The target is an acylphosphatase from Eubacteriales.

Target sequence: MNRYFIKVYGRVQGVGFRFNTEYLADHFSLTGWVKNCDDGTVEIEAQGQEDDIEAFKIKIQQGNRFIKVKDVYLKKIDVLYEEKSFRIIY

Starting nanobody, numbered sequentially along the chain: QVQLQESGGGLVQAGGSLRLSCTTSGFTSNNYIMSWFRQAPGEEREFVGAIYVITGFTDYADSVKGRFTISRDNAKNTFYLQMNSLKTEDTAVYYCAKIGLGGLVSEEEDYDYWGQGTQVTVSS

Co-folded model of the target and the binder:
């Protein structure tokens, strides 16, 4: 069980990225949150099994025809106990 | 190629301030993360803080948060570490480093380029 802070730079706001992130987090059984930031980036905290988080990190960076991830800031952080869901924060 | 050089280290009394510089060359874009690490004698290098250059986002280790500030001079490709309220436990060799794409900022093995280091000594 590990938790990561991920700050995502690229064409990632207003293009469905937060919804794609939530979908992928649910697919990989991760808990945490995702939000847009005023600097044009998206911030994510994601928690789960290391292999699932690794696959999640790869999938969110692949993007699609609208989502273009250029780089990420990635930091391991302390786990939160009793977290049950992944949610979009506004 | 990419080169990093620290300067500005020295002896300072506890409670004092010091500003370190990291001069960079060979960078081709602003899409990177630059970090400061430090290493006390007999210890592993530890993460101090980082700047995500293209956004200006900064982050810090808990031990230095509120006391240290990272900034950048775009015109000179120079990064600064402003260290305030220095403590004797801040004594270390300080390094600047550039992370590889997708690396963990706290993991020294994920950094592609390192400076030579500059010594900071905080006396009581």
């Amino acid at each position: 069980m590990n938790r990561y802070f991920i700050k995502v730079y690229g064409r990632v706001q207003g293009v469905g990225f937060r919804f794609n992130t939530e979908y992928l987090a649910d697919h990989f059984s991760l808990t945490g949150w995702v939000k847009n930031c005023d600097d044009g980036t998206v911030e994510i905290e994601a928690q789960g099994q290391e292999d699932d988080i690794e696959a999640f990190k790869i999938k969110i960076q692949q993007g699609n025809r609208f989502i273009k991830v250029k780089d990420v800031y990635l930091k391991k952080i302390d786990v939160l106990y009793e977290e049950k869901s992944f949610r979009i924060i506004y | 190629q990419v080169q990093l050089q620290e300067s500005g280290g020295g002896l300072v009394q506890a409670g004092g301030s010091l500003r370190l510089s990291c001069t960079t060359s060979g960078f081709t874009s602003n899409n990177y993360i630059m970090s400061w690490f430090r290493q006390a004698p007999g210890e592993e290098r530890e993460f101090v803080g980082a700047i995500y250059v293209i956004t200006g986002f900064t982050d810090y280790a808990d031990s230095v948060k509120g006391r240290f500030t990272i900034s950048r001079d775009n015109a000179k490709n120079t990064f600064y570490l402003q260290m305030n309220s220095l403590k004797t436990e801040d004594t270390a060799v300080y390094y600047c480093a550039k992370i590889g794409l997708g690396g963990l900022v706290s993991e020294e093995e994920d950094y592609d380029y390192w400076g030579q280091g500059t010594q900071v000594t905080v006396s009581s």

All structures and binding effects here are computed predictions, not experimental measurements.

## Mutant 1: Ser106 to Asn

Ser106, in the binder's CDR3, has no consistent contact with the target. In this model, changing it to Asn appears to leave the binder far better at binding. Asn106 rests against target Lys75 and Lys76 and hydrogen-bonds to the Lys76 backbone, so its longer side chain probably fits this stretch of strand more closely. The change is carried forward.

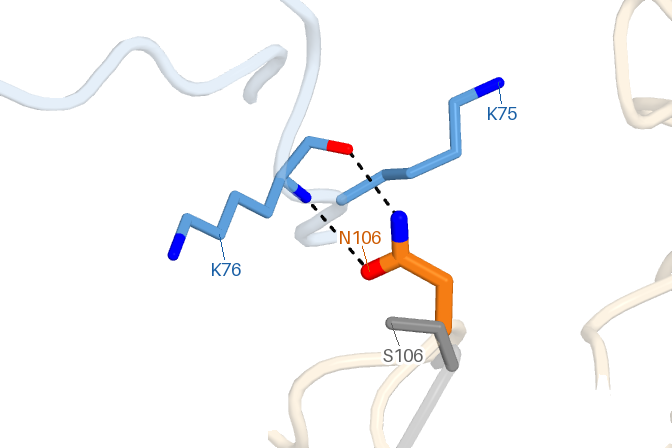
Ser106 to Asn beside target Lys75 and Lys76, with the old side chain gray, the new one orange and target residues blue. Only one of the repeated predictions is pictured each time, with dashes for its possible hydrogen bonds; only those that persist from model to model count as bonds in the text.

## Mutant 2: Leu104 to Val

Leu104 in CDR3 lies against target Tyr4, Leu74, Lys75 and Lys76. Shortening it to Val is predicted to help binding. Val touches the same residues, while binder Glu107 gains a salt bridge to target Lys76 and binder Gly102 loses a backbone hydrogen bond to target Val72. A more compact side chain may let the loop settle better. Val104 joins Asn106 in the best design so far.

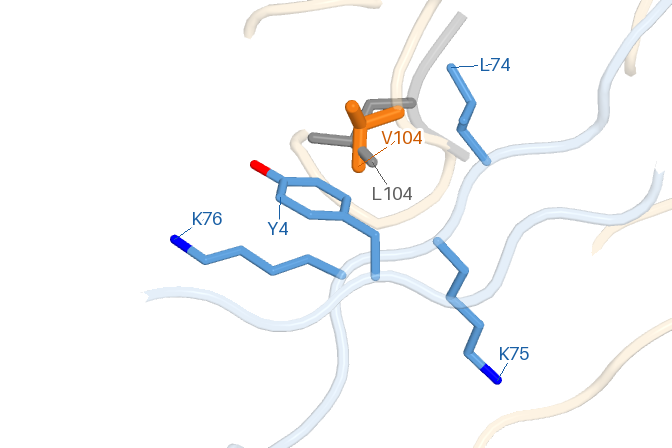
Leu104 to Val among target Tyr4, Leu74, Lys75 and Lys76.

## Mutant 3: Phe57 to Asp

The ring of Phe57 in CDR2 leans on target Lys7 and Tyr73. Asp here seems to diminish predicted affinity sharply. It hydrogen-bonds to target Tyr9, but gives up the ring's contacts and puts a negative charge near target Asp39. Lost packing is the likely cost, perhaps compounded by repulsion. Phe57 stays.

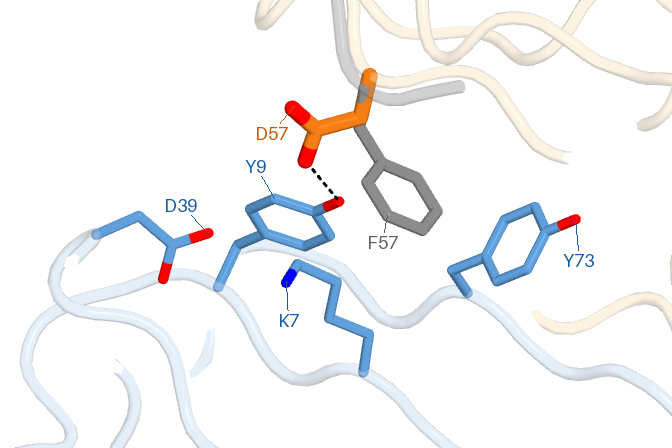
Phe57 to Asp with target Lys7, Tyr9, Asp39 and Tyr73.

## Mutant 4: Ala50 to Val

Ala50 in CDR2 only grazes target Tyr73. The change to Val seems to hurt modelled binding badly. Val50 does reach Tyr73, but binder Ile33 loses its contact with that ring, and the backbone of binder Tyr60 loses its hydrogen bond to target Lys75. The added bulk may disturb an already close fit, and Ala is kept.

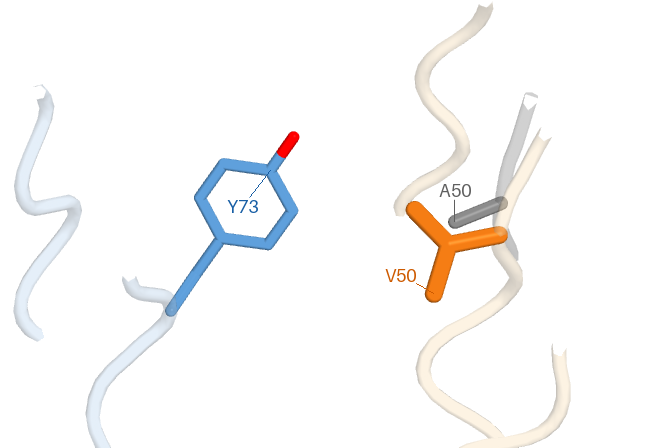
Ala50 to Val next to target Tyr73.

## Mutant 5: Val105 to Gly

Val105 in CDR3 sits against target Tyr73 and Lys75, and its backbone hydrogen-bonds to that of target Leu74. With Gly, the modelled binder appears far worse at binding. Gly105 makes no lasting contact, and the nanobody docks differently. Val favors an extended backbone and supplies nonpolar surface, so it probably anchors the loop along the target strand.

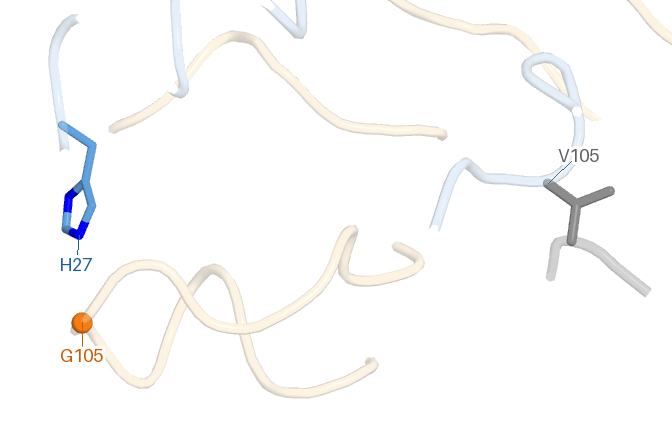
Val105 to Gly near target His27, with the earlier binder overlaid on the mutant's pose.

## Mutant 6: Gly102 to Asp

Gly102 in CDR3 makes only glancing contact with target Leu74. Asp is predicted to hurt binding severely. No reliable bound arrangement emerges, so contacts cannot explain the result. The loop may need glycine's flexibility, or may lack room for a charged side chain.

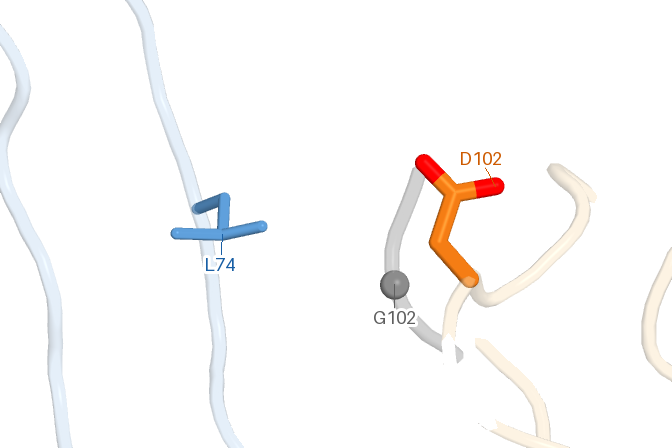
Gly102 to Asp near target Leu74, overlaid on the earlier design's pose.

## Mutant 7: Val104 to Glu

Binder Val104 touches target Tyr4, Leu74, Lys75 and Lys76. Glu seems to diminish computed affinity greatly. Only its Tyr4 contact remains, and binder Glu107 loses the salt bridge to Lys76. Nearby lysines might suggest an acid, but a long, charged side chain apparently suits this partly nonpolar patch poorly.

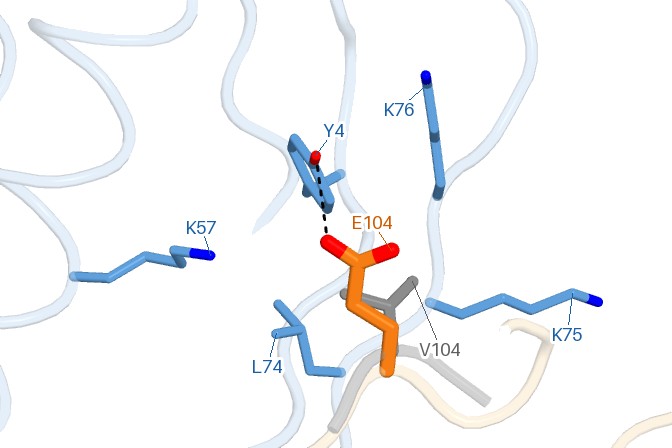
Val104 to Glu with target Tyr4, Lys57, Leu74, Lys75 and Lys76.

## Mutant 8: Ala50 to Gln

Binder Ala50 just brushes target Tyr73. The change to Gln is predicted to hurt a great deal. The mutant cannot be placed on the target with confidence, leaving no contacts to interpret. Taken with the Val result, this suggests there is little room here for anything larger than Ala, polar or not.

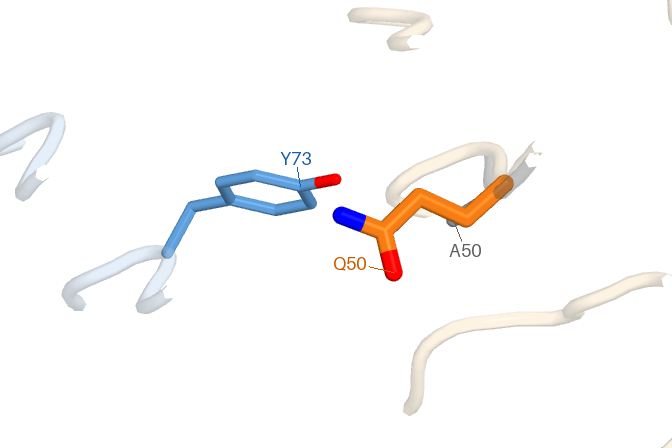
Ala50 to Gln beside target Tyr73, overlaid on the earlier design's pose.

## Mutant 9: Glu107 to Tyr

Glu107 in CDR3 forms a salt bridge with target Lys76. In this model, Tyr appears to leave the binder worse at binding. It lies along Lys76 and hydrogen-bonds to target Tyr4, but these contacts seemingly do not repay the lost charge pairing. Glu107 stays.

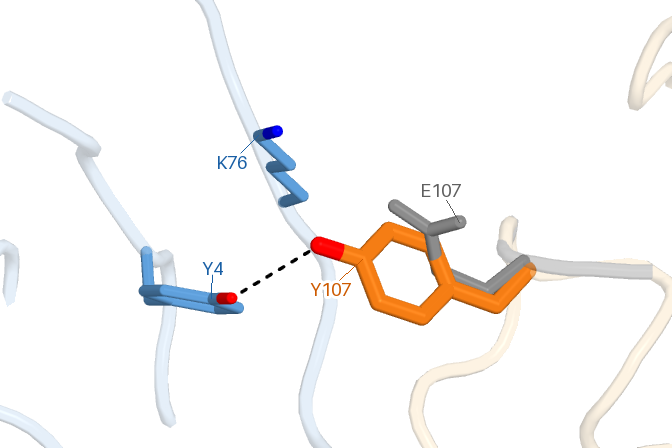
Glu107 to Tyr with target Tyr4 and Lys76.

## Mutant 10: Phe57 to Gln

Binder Phe57 contacts target Lys7 and Tyr73. Replacing it with Gln is expected to hurt binding heavily. Like Asp, Gln trades those contacts for a hydrogen bond to target Tyr9. Since Gln is neutral, repulsion cannot account for both results, and the missing ring is the likelier shared cause.

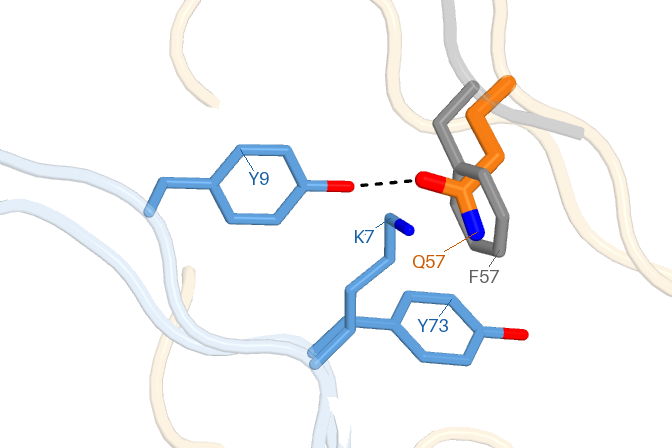
Phe57 to Gln with target Lys7, Tyr9 and Tyr73.

## Mutant 11: Val105 to Arg

Binder Val105 pairs with the backbone of target Leu74 and touches the flanking Tyr73 and Lys75. Arg seems to diminish predicted affinity drastically. There is no trustworthy pose to inspect, though a long, positive side chain would plausibly struggle to fit beside Lys75.

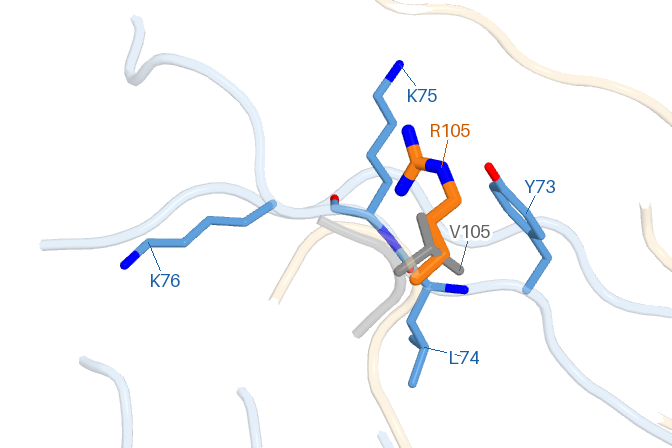
Val105 to Arg with target Tyr73, Leu74, Lys75 and Lys76, overlaid on the earlier design's pose.

## Mutant 12: Val104 to Asn

Binder Val104 rests on target Tyr4, Leu74, Lys75 and Lys76. The change to Asn seems to do essentially nothing to predicted binding. Asn swaps that packing for a hydrogen bond to the Lys76 backbone, and among other shifts, binder Gly102 regains its backbone bond to target Val72. Gains and losses may cancel, suggesting that a compact, neutral residue can serve even when polar. The best design so far keeps Val.

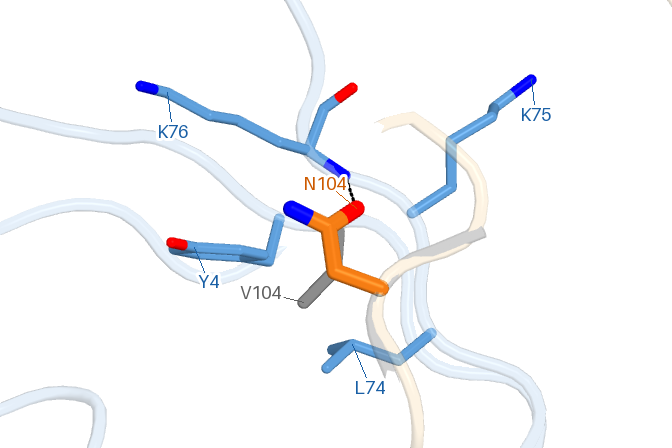
Val104 to Asn among target Tyr4, Leu74, Lys75 and Lys76.

## Mutant 13: Asn106 to Ser

Binder Asn106 lies against target Lys76 and hydrogen-bonds to its backbone. Restoring Ser, now alongside Val104, appears to leave the modelled binder far worse at binding. Ser keeps the hydrogen bond but loses the packing, and binder Tyr52, Tyr60 and Glu107 lose contacts too. Asn's advantage therefore probably lies in its fuller fit, beyond the hydrogen bond alone.

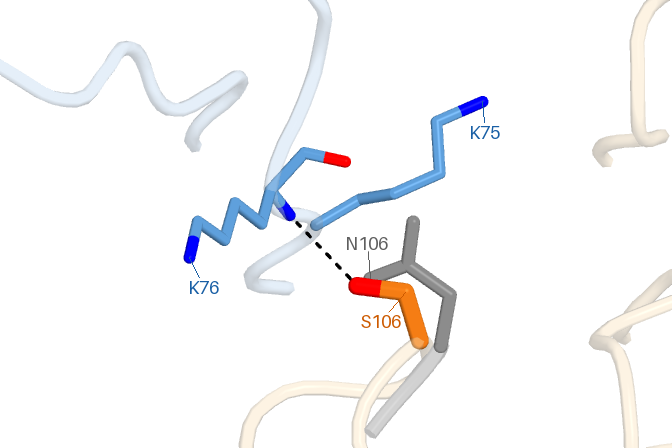
Asn106 to Ser beside target Lys75 and Lys76.

## Mutant 14: Val105 to Ile

Binder Val105 nestles against target Tyr73 and Lys75 while bonding to the Leu74 backbone. Ile is predicted to hurt binding severely. No dependable pose shows why. Ile is also nonpolar and beta-branched, and only one carbon larger, so the size requirement here may be very strict.

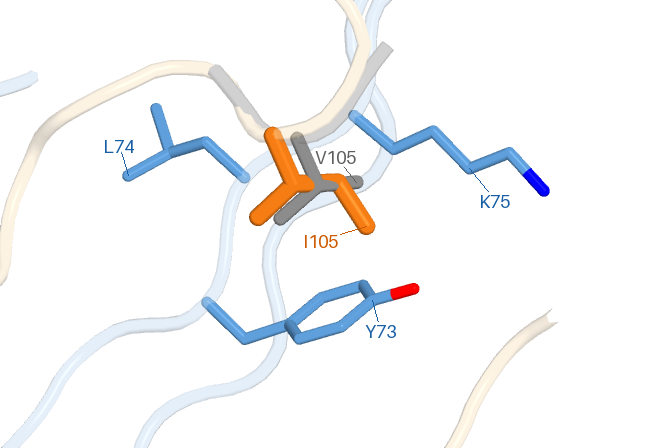
Val105 to Ile with target Tyr73, Leu74 and Lys75.

## Mutant 15: Phe57 to Leu

Binder Phe57 spans target Lys7 and Tyr73. Leu seems to diminish computed affinity steeply. It still touches Tyr73 but misses Lys7, and binder Tyr60 loses its backbone hydrogen bond to target Lys75. Being hydrophobic is apparently insufficient without the reach and flat face of the ring.

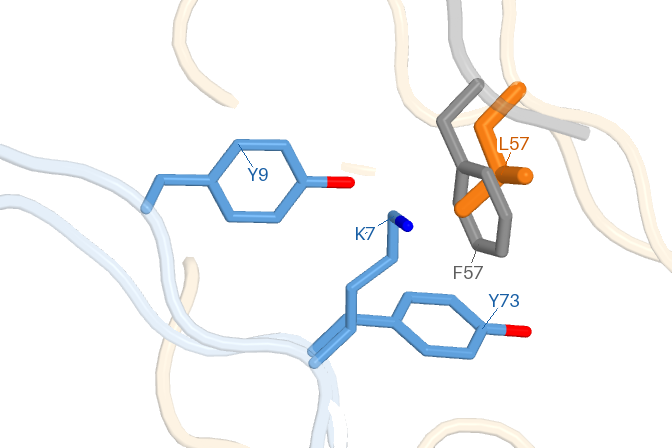
Phe57 to Leu with target Lys7, Tyr9 and Tyr73.

## Mutant 16: Val104 to Trp

Binder Val104 occupies the patch formed by target Tyr4, Leu74, Lys75 and Lys76. The change to Trp seems to hurt predicted binding greatly. Its bound position is uncertain, but crowding by the large indole would fit the pattern of Val and Asn faring better than longer side chains.

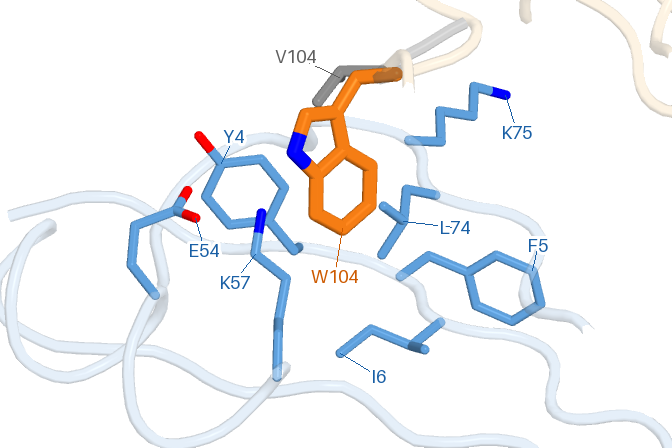
Val104 to Trp near target Tyr4, Phe5, Ile6, Leu74 and Lys75, overlaid on the earlier design's pose.

## Mutant 17: Gly103 to Lys

Gly103 in CDR3 scarcely reaches target Leu74. In this model, Lys appears to leave the binder better at binding. Lys103 hardly touches the target either, so direct contacts do not explain the gain. Binder Gly102 regains its backbone bond to target Val72 and binder Asn106 meets target Lys75, while binder Tyr52 lets go of target Asp71. Replacing a flexible Gly may steady the loop. Lys103 is carried forward.

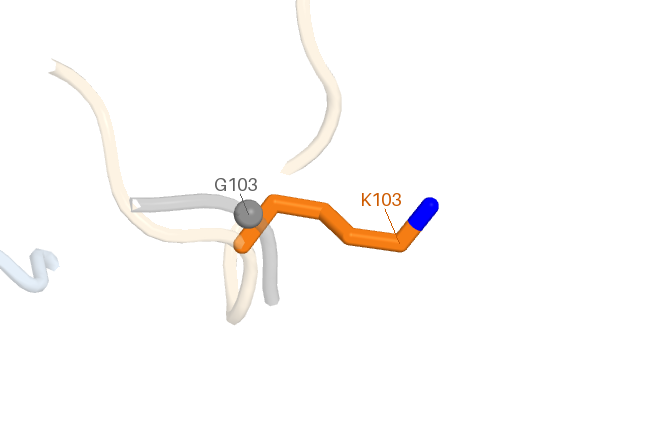
Close-up of Gly103 to Lys, with no target residue near enough to draw.

## Mutant 18: Leu101 to Phe

Leu101 in CDR3 sits against target Asp71. Phe is predicted to hurt binding relative to the best design so far. The ring touches both Asp71 and target Val72, but binder Gly102 loses its backbone hydrogen bond to Val72. The extra bulk may nudge the loop off the strand, and Leu is kept.

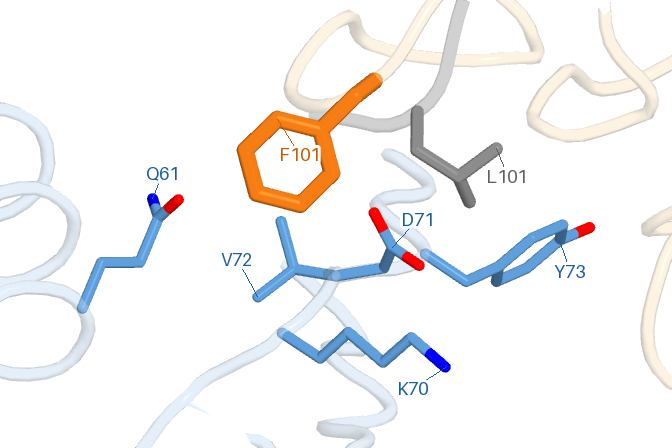
Leu101 to Phe with target Gln61, Lys70, Asp71, Val72 and Tyr73.

## The overall best design

The best design combines Ser106 to Asn, Leu104 to Val and Gly103 to Lys, and is predicted to bind far better than the start, with a confidently modelled interface.

Final sequence: QVQLQESGGGLVQAGGSLRLSCTTSGFTSNNYIMSWFRQAPGEEREFVGAIYVITGFTDYADSVKGRFTISRDNAKNTFYLQMNSLKTEDTAVYYCAKIGLGKVVNEEEDYDYWGQGTQVTVSS

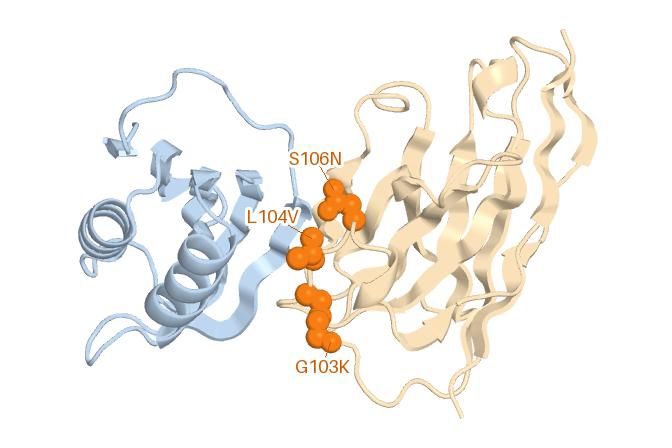
The whole complex, with the target pale blue, the binder pale orange and side chains that differ from the start as orange spheres.

## What this target wants

The predictions favor a CDR3 running along the target strand from Asp71 to Lys76, with binder Gly102 and Val105 making backbone hydrogen bonds to it. In that loop they prefer Val at 105, a compact neutral residue at 104, Asn at 106 and Glu at 107 to pair with target Lys76. Lys beats Gly at 103, and Leu beats Phe at 101.

In CDR2 they favor aromatic Phe57 across target Lys7 and Tyr73, and a small Ala50. Binder Ile33 and Asp59 also contact Tyr73, and binder Tyr52 and Thr55 cover target Tyr9, though no mutant tests them.

The predictions argue against adding bulk at 50, placing large or acidic residues at 104, putting Asp at 102, resizing Val105, or trading the ring at 57 for a hydrogen bond.